User: The target is a Spo0B C-terminal domain-containing protein from Bacillus: MKKYEDSWSIVELLSHSRHDWMNKLQLLKGNLALKKYERAKEIIDEIVMEAQHESKLCNLHMKRFAEYILTHNWRNPVFPVEFVVLGEAMRLTNLDDQITNWTEVFFNRIEKAVEPNHEHEMIITIETDRKEDIRFVFQFHGILHDRGELLSFLNEKTNMPLNVHVIKNESSEITVHVTINLDEVCIQ

The starting design is a 67-residue minibinder: SNKNPFLDEAFLEFLLDEFREIRDGLREELRIIRARGRGDEDEIIEIRIIEEIVEEAIELMEILRSN

Here is the predicted structure of the unmutated complex.
Amino acid sequence: MKKYEDSWSIVELLSHSRHDWMNKLQLLKGNLALKKYERAKEIIDEIVMEAQHESKLCNLHMKRFAEYILTHNWRNPVFPVEFVVLGEAMRLTNLDDQITNWTEVFFNRIEKAVEPNHEHEMIITIETDRKEDIRFVFQFHGILHDRGELLSFLNEKTNMPLNVHVIKNESSEITVHVTINLDEVCIQ
Amino acid sequence: SNKNPFLDEAFLEFLLDEFREIRDGLREELRIIRARGRGDEDEIIEIRIIEEIVEEAIELMEILRSN
């Protein structure tokens, strides 16, 4: 389970990314050739939306976090990840290690807790358009057979500068907010 | 720079060329249908809508490339 953590060559990463984009293009072209115009519109909208959010994620200057999120679905994941970025470019370089390390532990605890043979997904919303803080909203949809270690991790009190709050803890959904005060982001 | 290494300027240009090729194909299809004089009106409307959406995608991709 650690084959891809130590080294991914740039060729391997580019191959995965370009293969995914080429598949979307071929799906679009195929639907147009079959005159399935409603489906073709959906595919175009998906392509545009994905390109916008991928660009916005990278413009936050969190190289480790962006790599972790963008490559997640290529690692035979227990759950796929989708993400959106709300707001404009902002330099979050100083938060990169802390948010990435936290996210890796969070994902690991969910992976250990998931009930097999169910559909799972993680949706991440990154909000940089707020006045007092930056907010990462993690919405997990799925069934967890054991939440003990996950909730223990989420309730740890020392994650500064990350303020972690469990917003929803329901049978098929866990929502977590991770906020960082803008004073903690600004660097001389 | 801290630009997206997976969706870089060269690959965005490739995607732009692909969308422009699709747009040009849709325009040619419309020209052919109209030259026959018996095109399905619903199909013509659908192709025009998709052409507009493709043009909007091209404009977005141009913005992404320039940033």

How does it sit?

Advisor: Two binder helices and an N-terminal loop lie against a mostly helical site. The loop's F6 touches target L13, S17, L70 and T71. The first helix covers target R18, W21, M22, L25 and K29, while the second runs from target Y37 to Q52. The structures, and all verdicts on whether binding rises, falls or holds, are computed rather than measured.

User: Binder D8 forms a salt bridge with target R18, and binder I22 rests against target L28 and K29. Would D8E+I22A count as affinity maturation?

Advisor: No, predicted affinity erodes sharply, and no reliable binding mode emerges. Alanine may leave a gap, or the longer glutamate may fit the bridge poorly.

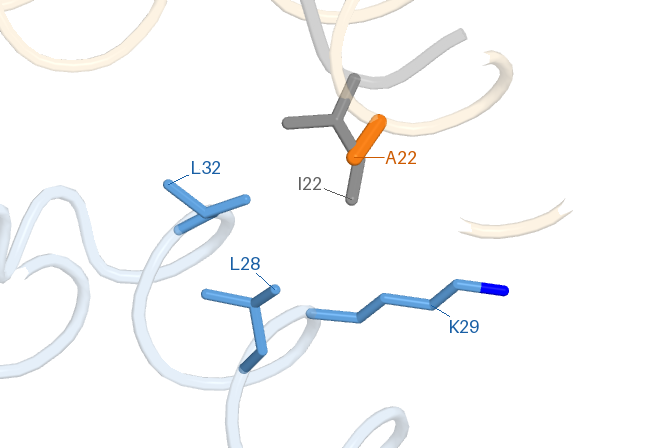
I22A near target L28, K29 and L32, with the old side chain gray, the new one orange and target residues blue. Dashes in these pictures mark polar contacts in a single prediction; the text goes by what most predictions agree on, which may be fewer bonds.

User: Is F6L, at that loop contact, a stronger or weaker binder than the parent sequence?

Advisor: Neither; it is predicted to bind equivalently, so F6 stays. Leucine keeps target L13, S17 and L70, trades T71 for W74, and hydrogen-bonds to S17 through its backbone. A large aliphatic group apparently serves here too.

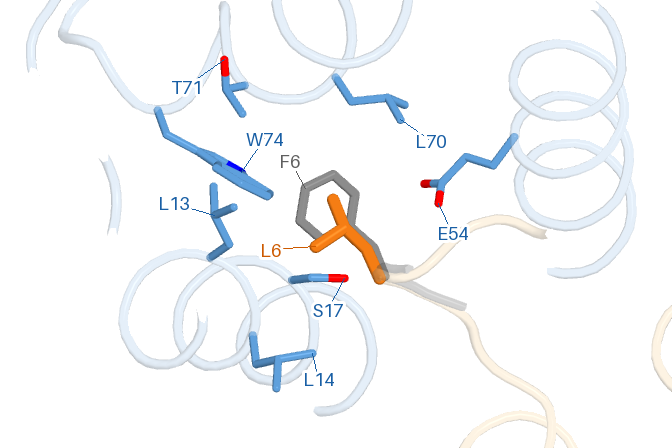
F6L among target L13, S17, L70, T71 and W74.

User: Binder V54 only grazes target I44. Characterise the outcome of V54M.

Advisor: Predicted binding improves, and this mutant becomes the parent sequence. Methionine packs against I44, probably because its longer nonpolar chain spans a gap that valine leaves.

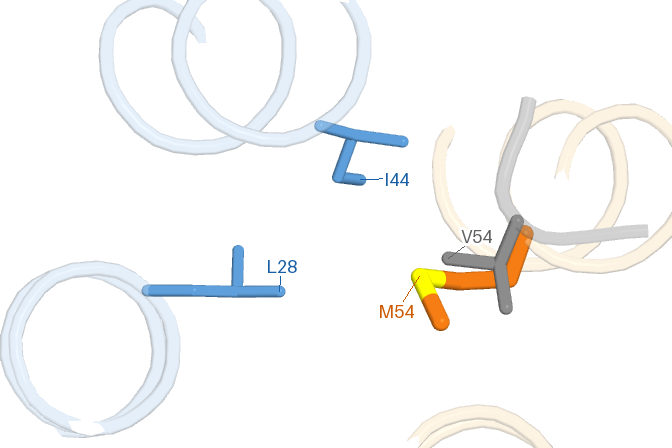
V54M near target L28 and I44.

User: Binder L7 touches target W21, A51 and E54, and binder L15 touches target L25. Does L7I+L15I give the target a stronger partner?

Advisor: No, a far weaker one in the prediction. Both isoleucines contact only W21. Branching next to the backbone may spoil the fit at either position.

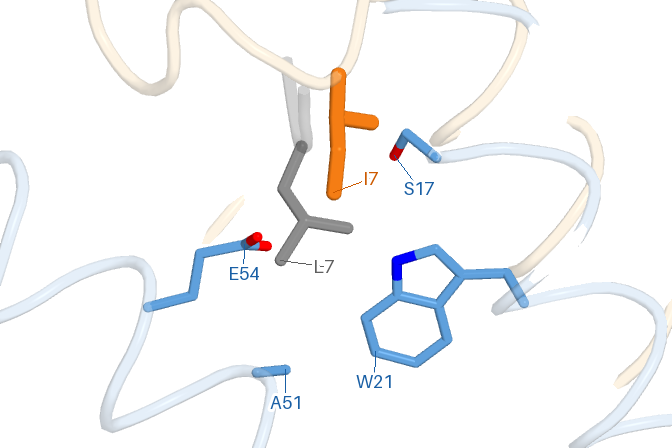
L7I near target S17, W21, A51 and E54.

User: Binder K3 brushes target C58, while I33 and E56 have no lasting target contact. What is the net effect of K3A+I33M+E56Q?

Advisor: No net effect is predicted, so none is kept. A3 settles against C58, apparently to little benefit, and the other two remain unengaged.

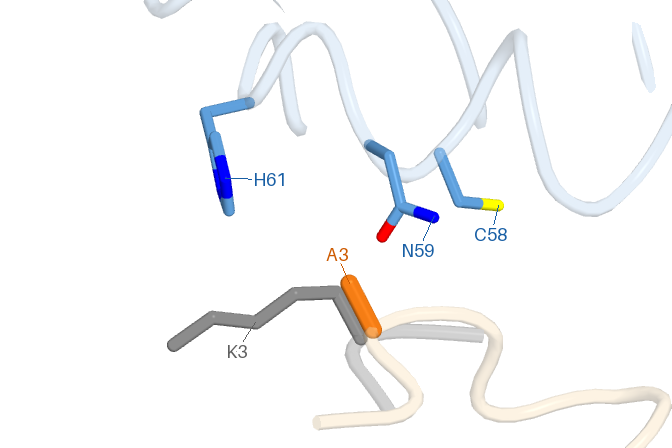
K3A near target C58, N59 and H61.

User: Binder E46 lies against target Y37 and pairs with target K41; E59 has no stable contact. Would E46V+E59I mature affinity?

Advisor: Yes, predicted affinity rises, and both carry forward. V46 keeps Y37 without the salt bridge, and I59 skims target V48 and Q52. The binder shifts, with F6 gaining target E67 and W74, and F11 gaining target M22. Nonpolar groups may suit these edges better, though neither mutation is tested alone.

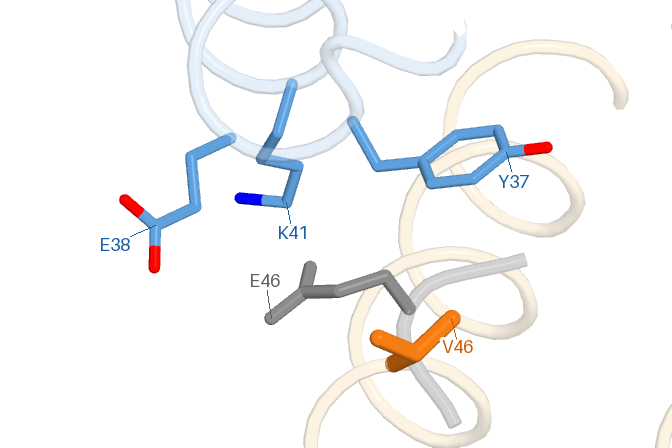
E46V near target Y37, E38 and K41.

User: Binder N2 touches and hydrogen-bonds to target H61, R20 makes no lasting contact, and A57 grazes target I44. Is N2S+R20E+A57V stronger or weaker?

Advisor: Stronger, as modelled, and all three join the parent sequence. S2 only brushes target C58, N59 and H61, E20 stays unengaged, and V57 packs against I44. Better coverage of I44 would echo V54M, but the credit cannot be separated.

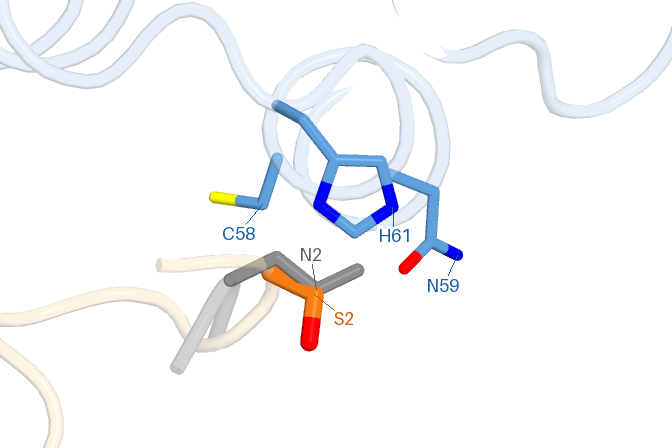
N2S near target C58, N59 and H61.

User: Binder F11 covers target R18, W21 and M22. Binder E29 now pairs with target K35 and hydrogen-bonds to Y37, while I59 skims V48 and Q52. How would you characterise F11W+E29F+I59V?

Advisor: Predicted binding is severely impaired, with no dependable placement. Tryptophan may crowd its site, and phenylalanine cannot replace E29's polar bonds.

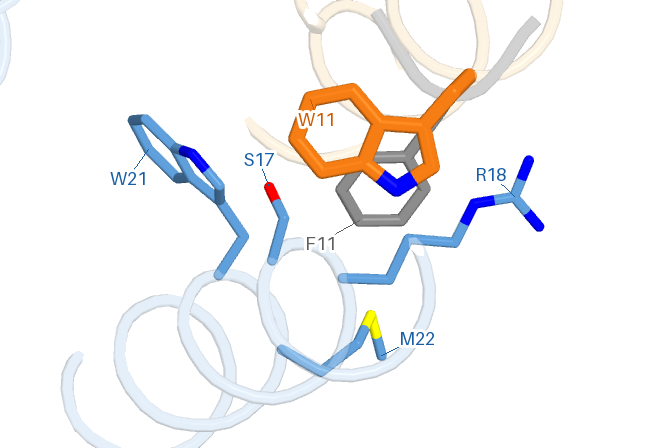
F11W laid onto the earlier design's pose, near target S17, R18, W21 and M22.

User: S2F+F11E+E29I changes those same F11 and E29 contacts, plus the light touch near target H61. Does it make a stronger partner?

Advisor: No, a much weaker one is predicted. The binder shifts, and none of the new residues holds a target contact. Losing F11's ring, E29's charge or both could be responsible.

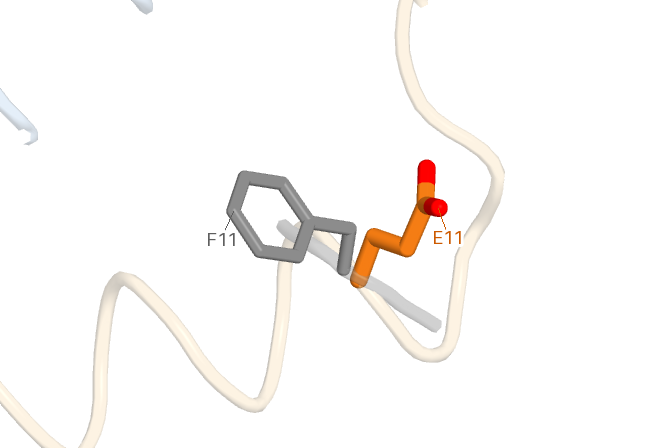
F11E, with the old binder laid onto the new pose and no target residue close enough to draw.

User: Binder I53 nestles among target Y37, A40, K41 and I44, V57 touches I44, and F11 still covers W21. What is the net effect of F11P+I53F+V57I?

Advisor: A large predicted loss, with no trustworthy pose. Proline may disrupt the first helix, and the bulkier pair may overfill the space around I44.

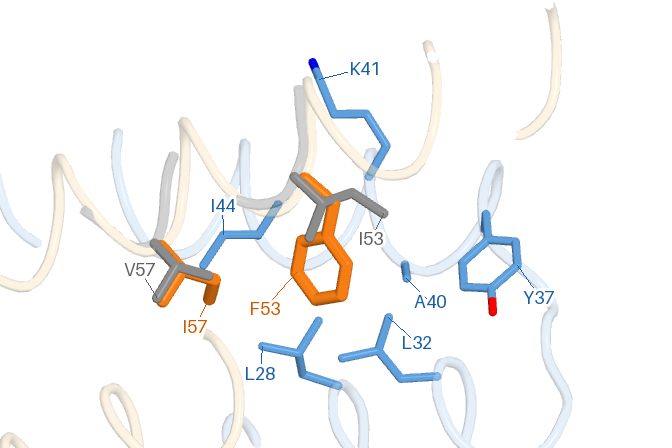
I53F+V57I laid onto the earlier design's pose, near target Y37, A40, K41 and I44.

User: Binder K3 grazes target C58, and binder L15 and L64 both touch target W21. Is K3R+L15V+L64I affinity-maturing?

Advisor: No, computed affinity erodes. R3 is unengaged, V15 and I64 still reach W21, and binder F14 loses target L25. The contacts offer little explanation, though leucine's shape may fit W21 better.

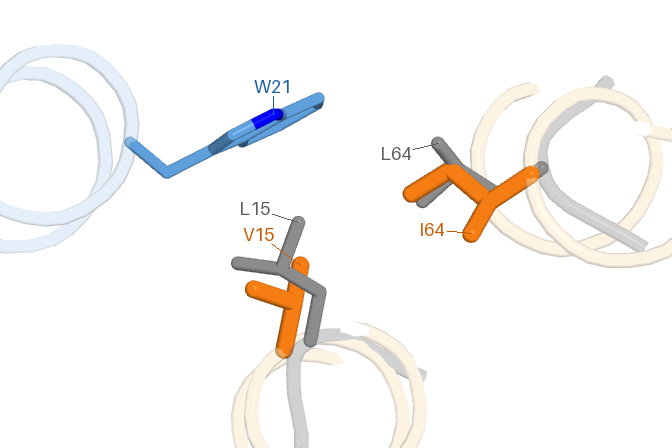
L15V+L64I near target W21.

User: Binder F14 lies on target M22 and L25, and E29 holds target K35 and Y37. Is F14L+E29L stronger or weaker?

Advisor: Far weaker by prediction, and the binder finds no convincing position. Losing E29's polar bonds is again a possible cause, as is the smaller side chain at 14.

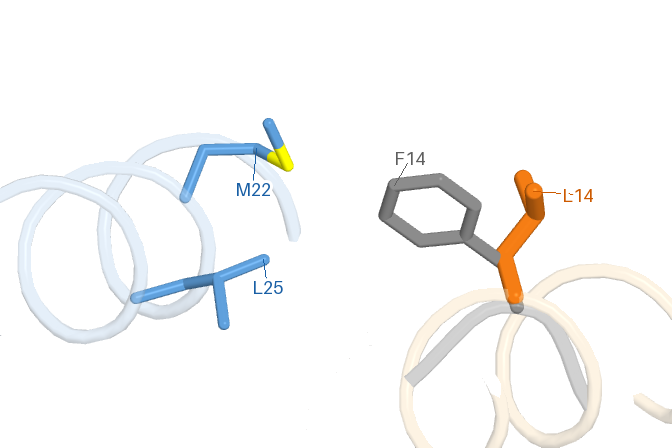
F14L laid onto the earlier design's pose, near target M22 and L25.

User: Binder F6 now contacts target I10, L13, S17, E67, L70, T71 and W74; binder L60 contacts target W21, I47 and V48. Characterise F6R+L60I.

Advisor: Predicted binding is impaired. I60 keeps the same partners. R6 retains S17, L70 and W74, adds a salt bridge to target E54 and a hydrogen bond to L70's backbone, but loses the rest. Those bonds may not repay the lost nonpolar packing.

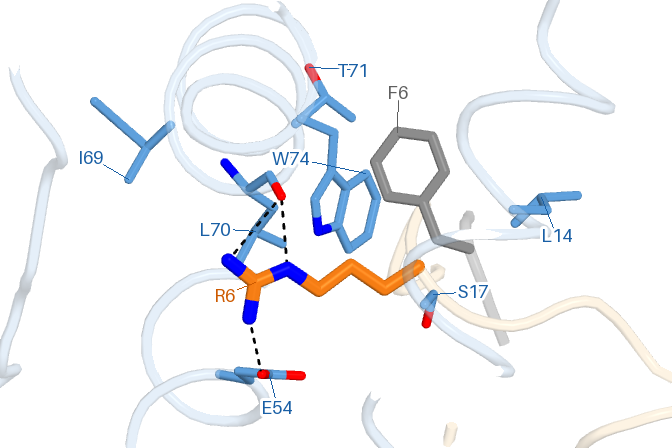
F6R near target S17, E54, L70 and W74.

User: With F6 in that pocket, D8 paired with target R18 and L15 on target W21, does F6A+D8K+L15F give a stronger partner?

Advisor: No, the modelled partner is far weaker. A6 and K8 lose contact, although F15 reaches target W21, M22 and L25. Alanine probably leaves the pocket empty, and lysine would repel R18.

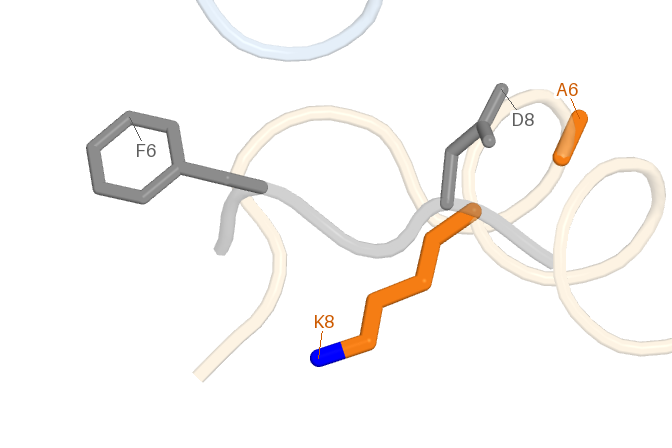
F6A+D8K, with the old binder laid onto the new pose and no target residue close enough to draw.

User: Binder L7 now only skims target S17 and W21, and I22 touches target K29. What is the net effect of L7F+I22W?

Advisor: A net loss in predicted binding. F7 packs against W21, and W22 touches target L28, K29 and L32, hydrogen-bonding to L28's backbone. Binder F14 loses target L25, however, so the added bulk may disturb neighbouring packing.

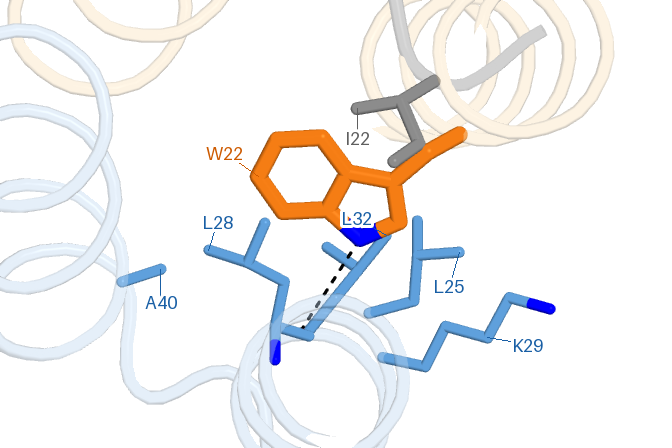
I22W near target L28, K29 and L32.

User: Binder E52 rests on target K41, and F14 on target M22 and L25. Would F14I+E52R mature affinity?

Advisor: No, predicted affinity stays flat, and neither is adopted. I14 loses its contacts, and R52 stays against K41 despite their like charges. F14 thus seems replaceable, which points toward E29L as the trouble in F14L+E29L.

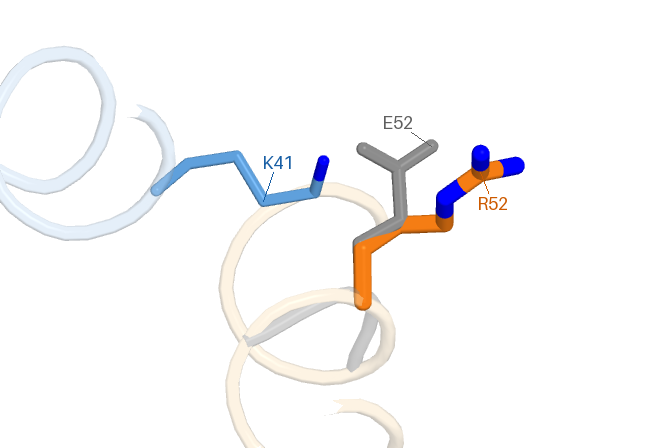
E52R near target K41.

User: Binder I63 packs against target A51 and Q52. Is I63K stronger or weaker?

Advisor: Weaker, according to the prediction. Lysine keeps Q52 but loses A51, whose small nonpolar surface probably suits isoleucine better.

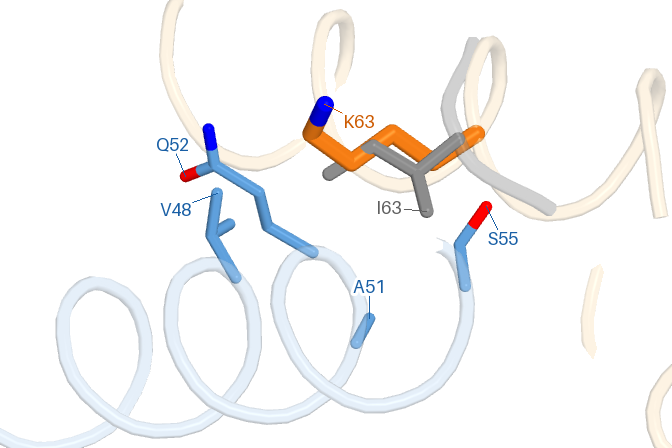
I63K near target V48, A51, Q52 and S55.

User: Which design comes out best, and what does this target want?

Advisor: The best is N2S+R20E+E46V+V54M+A57V+E59I, predicted to bind far better than the start, with a confidently modelled interface: SSKNPFLDEAFLEFLLDEFEEIRDGLREELRIIRARGRGDEDEIIVIRIIEEIMEEVIILMEILRSN

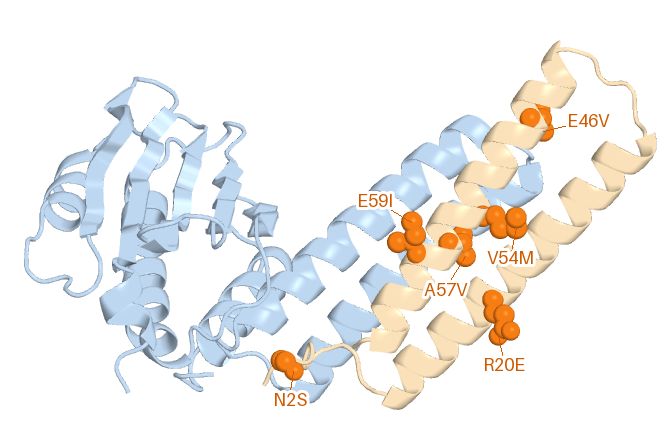
The final complex, with the target pale blue, the binder pale orange and side chains that differ from the start as orange spheres.

The predictions favor broad nonpolar coverage: phenylalanine or leucine at binder position 6 near target L13 and L70, and F11, L15, L60 and L64 around target W21. Along the second helix, they favor V46 on target Y37, I53 and V57 on target I44, methionine at 54, and I63 on target A51. Acidic binder residues appear to suit the basic rim, with D8 facing target R18 and E29 facing target K35.

They disfavor lysine at 63 and, less certainly because those mutations come in groups, replacing F11 or E29, putting alanine or arginine at 6, and reshaping L7, L15 or I22. Extra contacts alone do not ensure better predicted binding.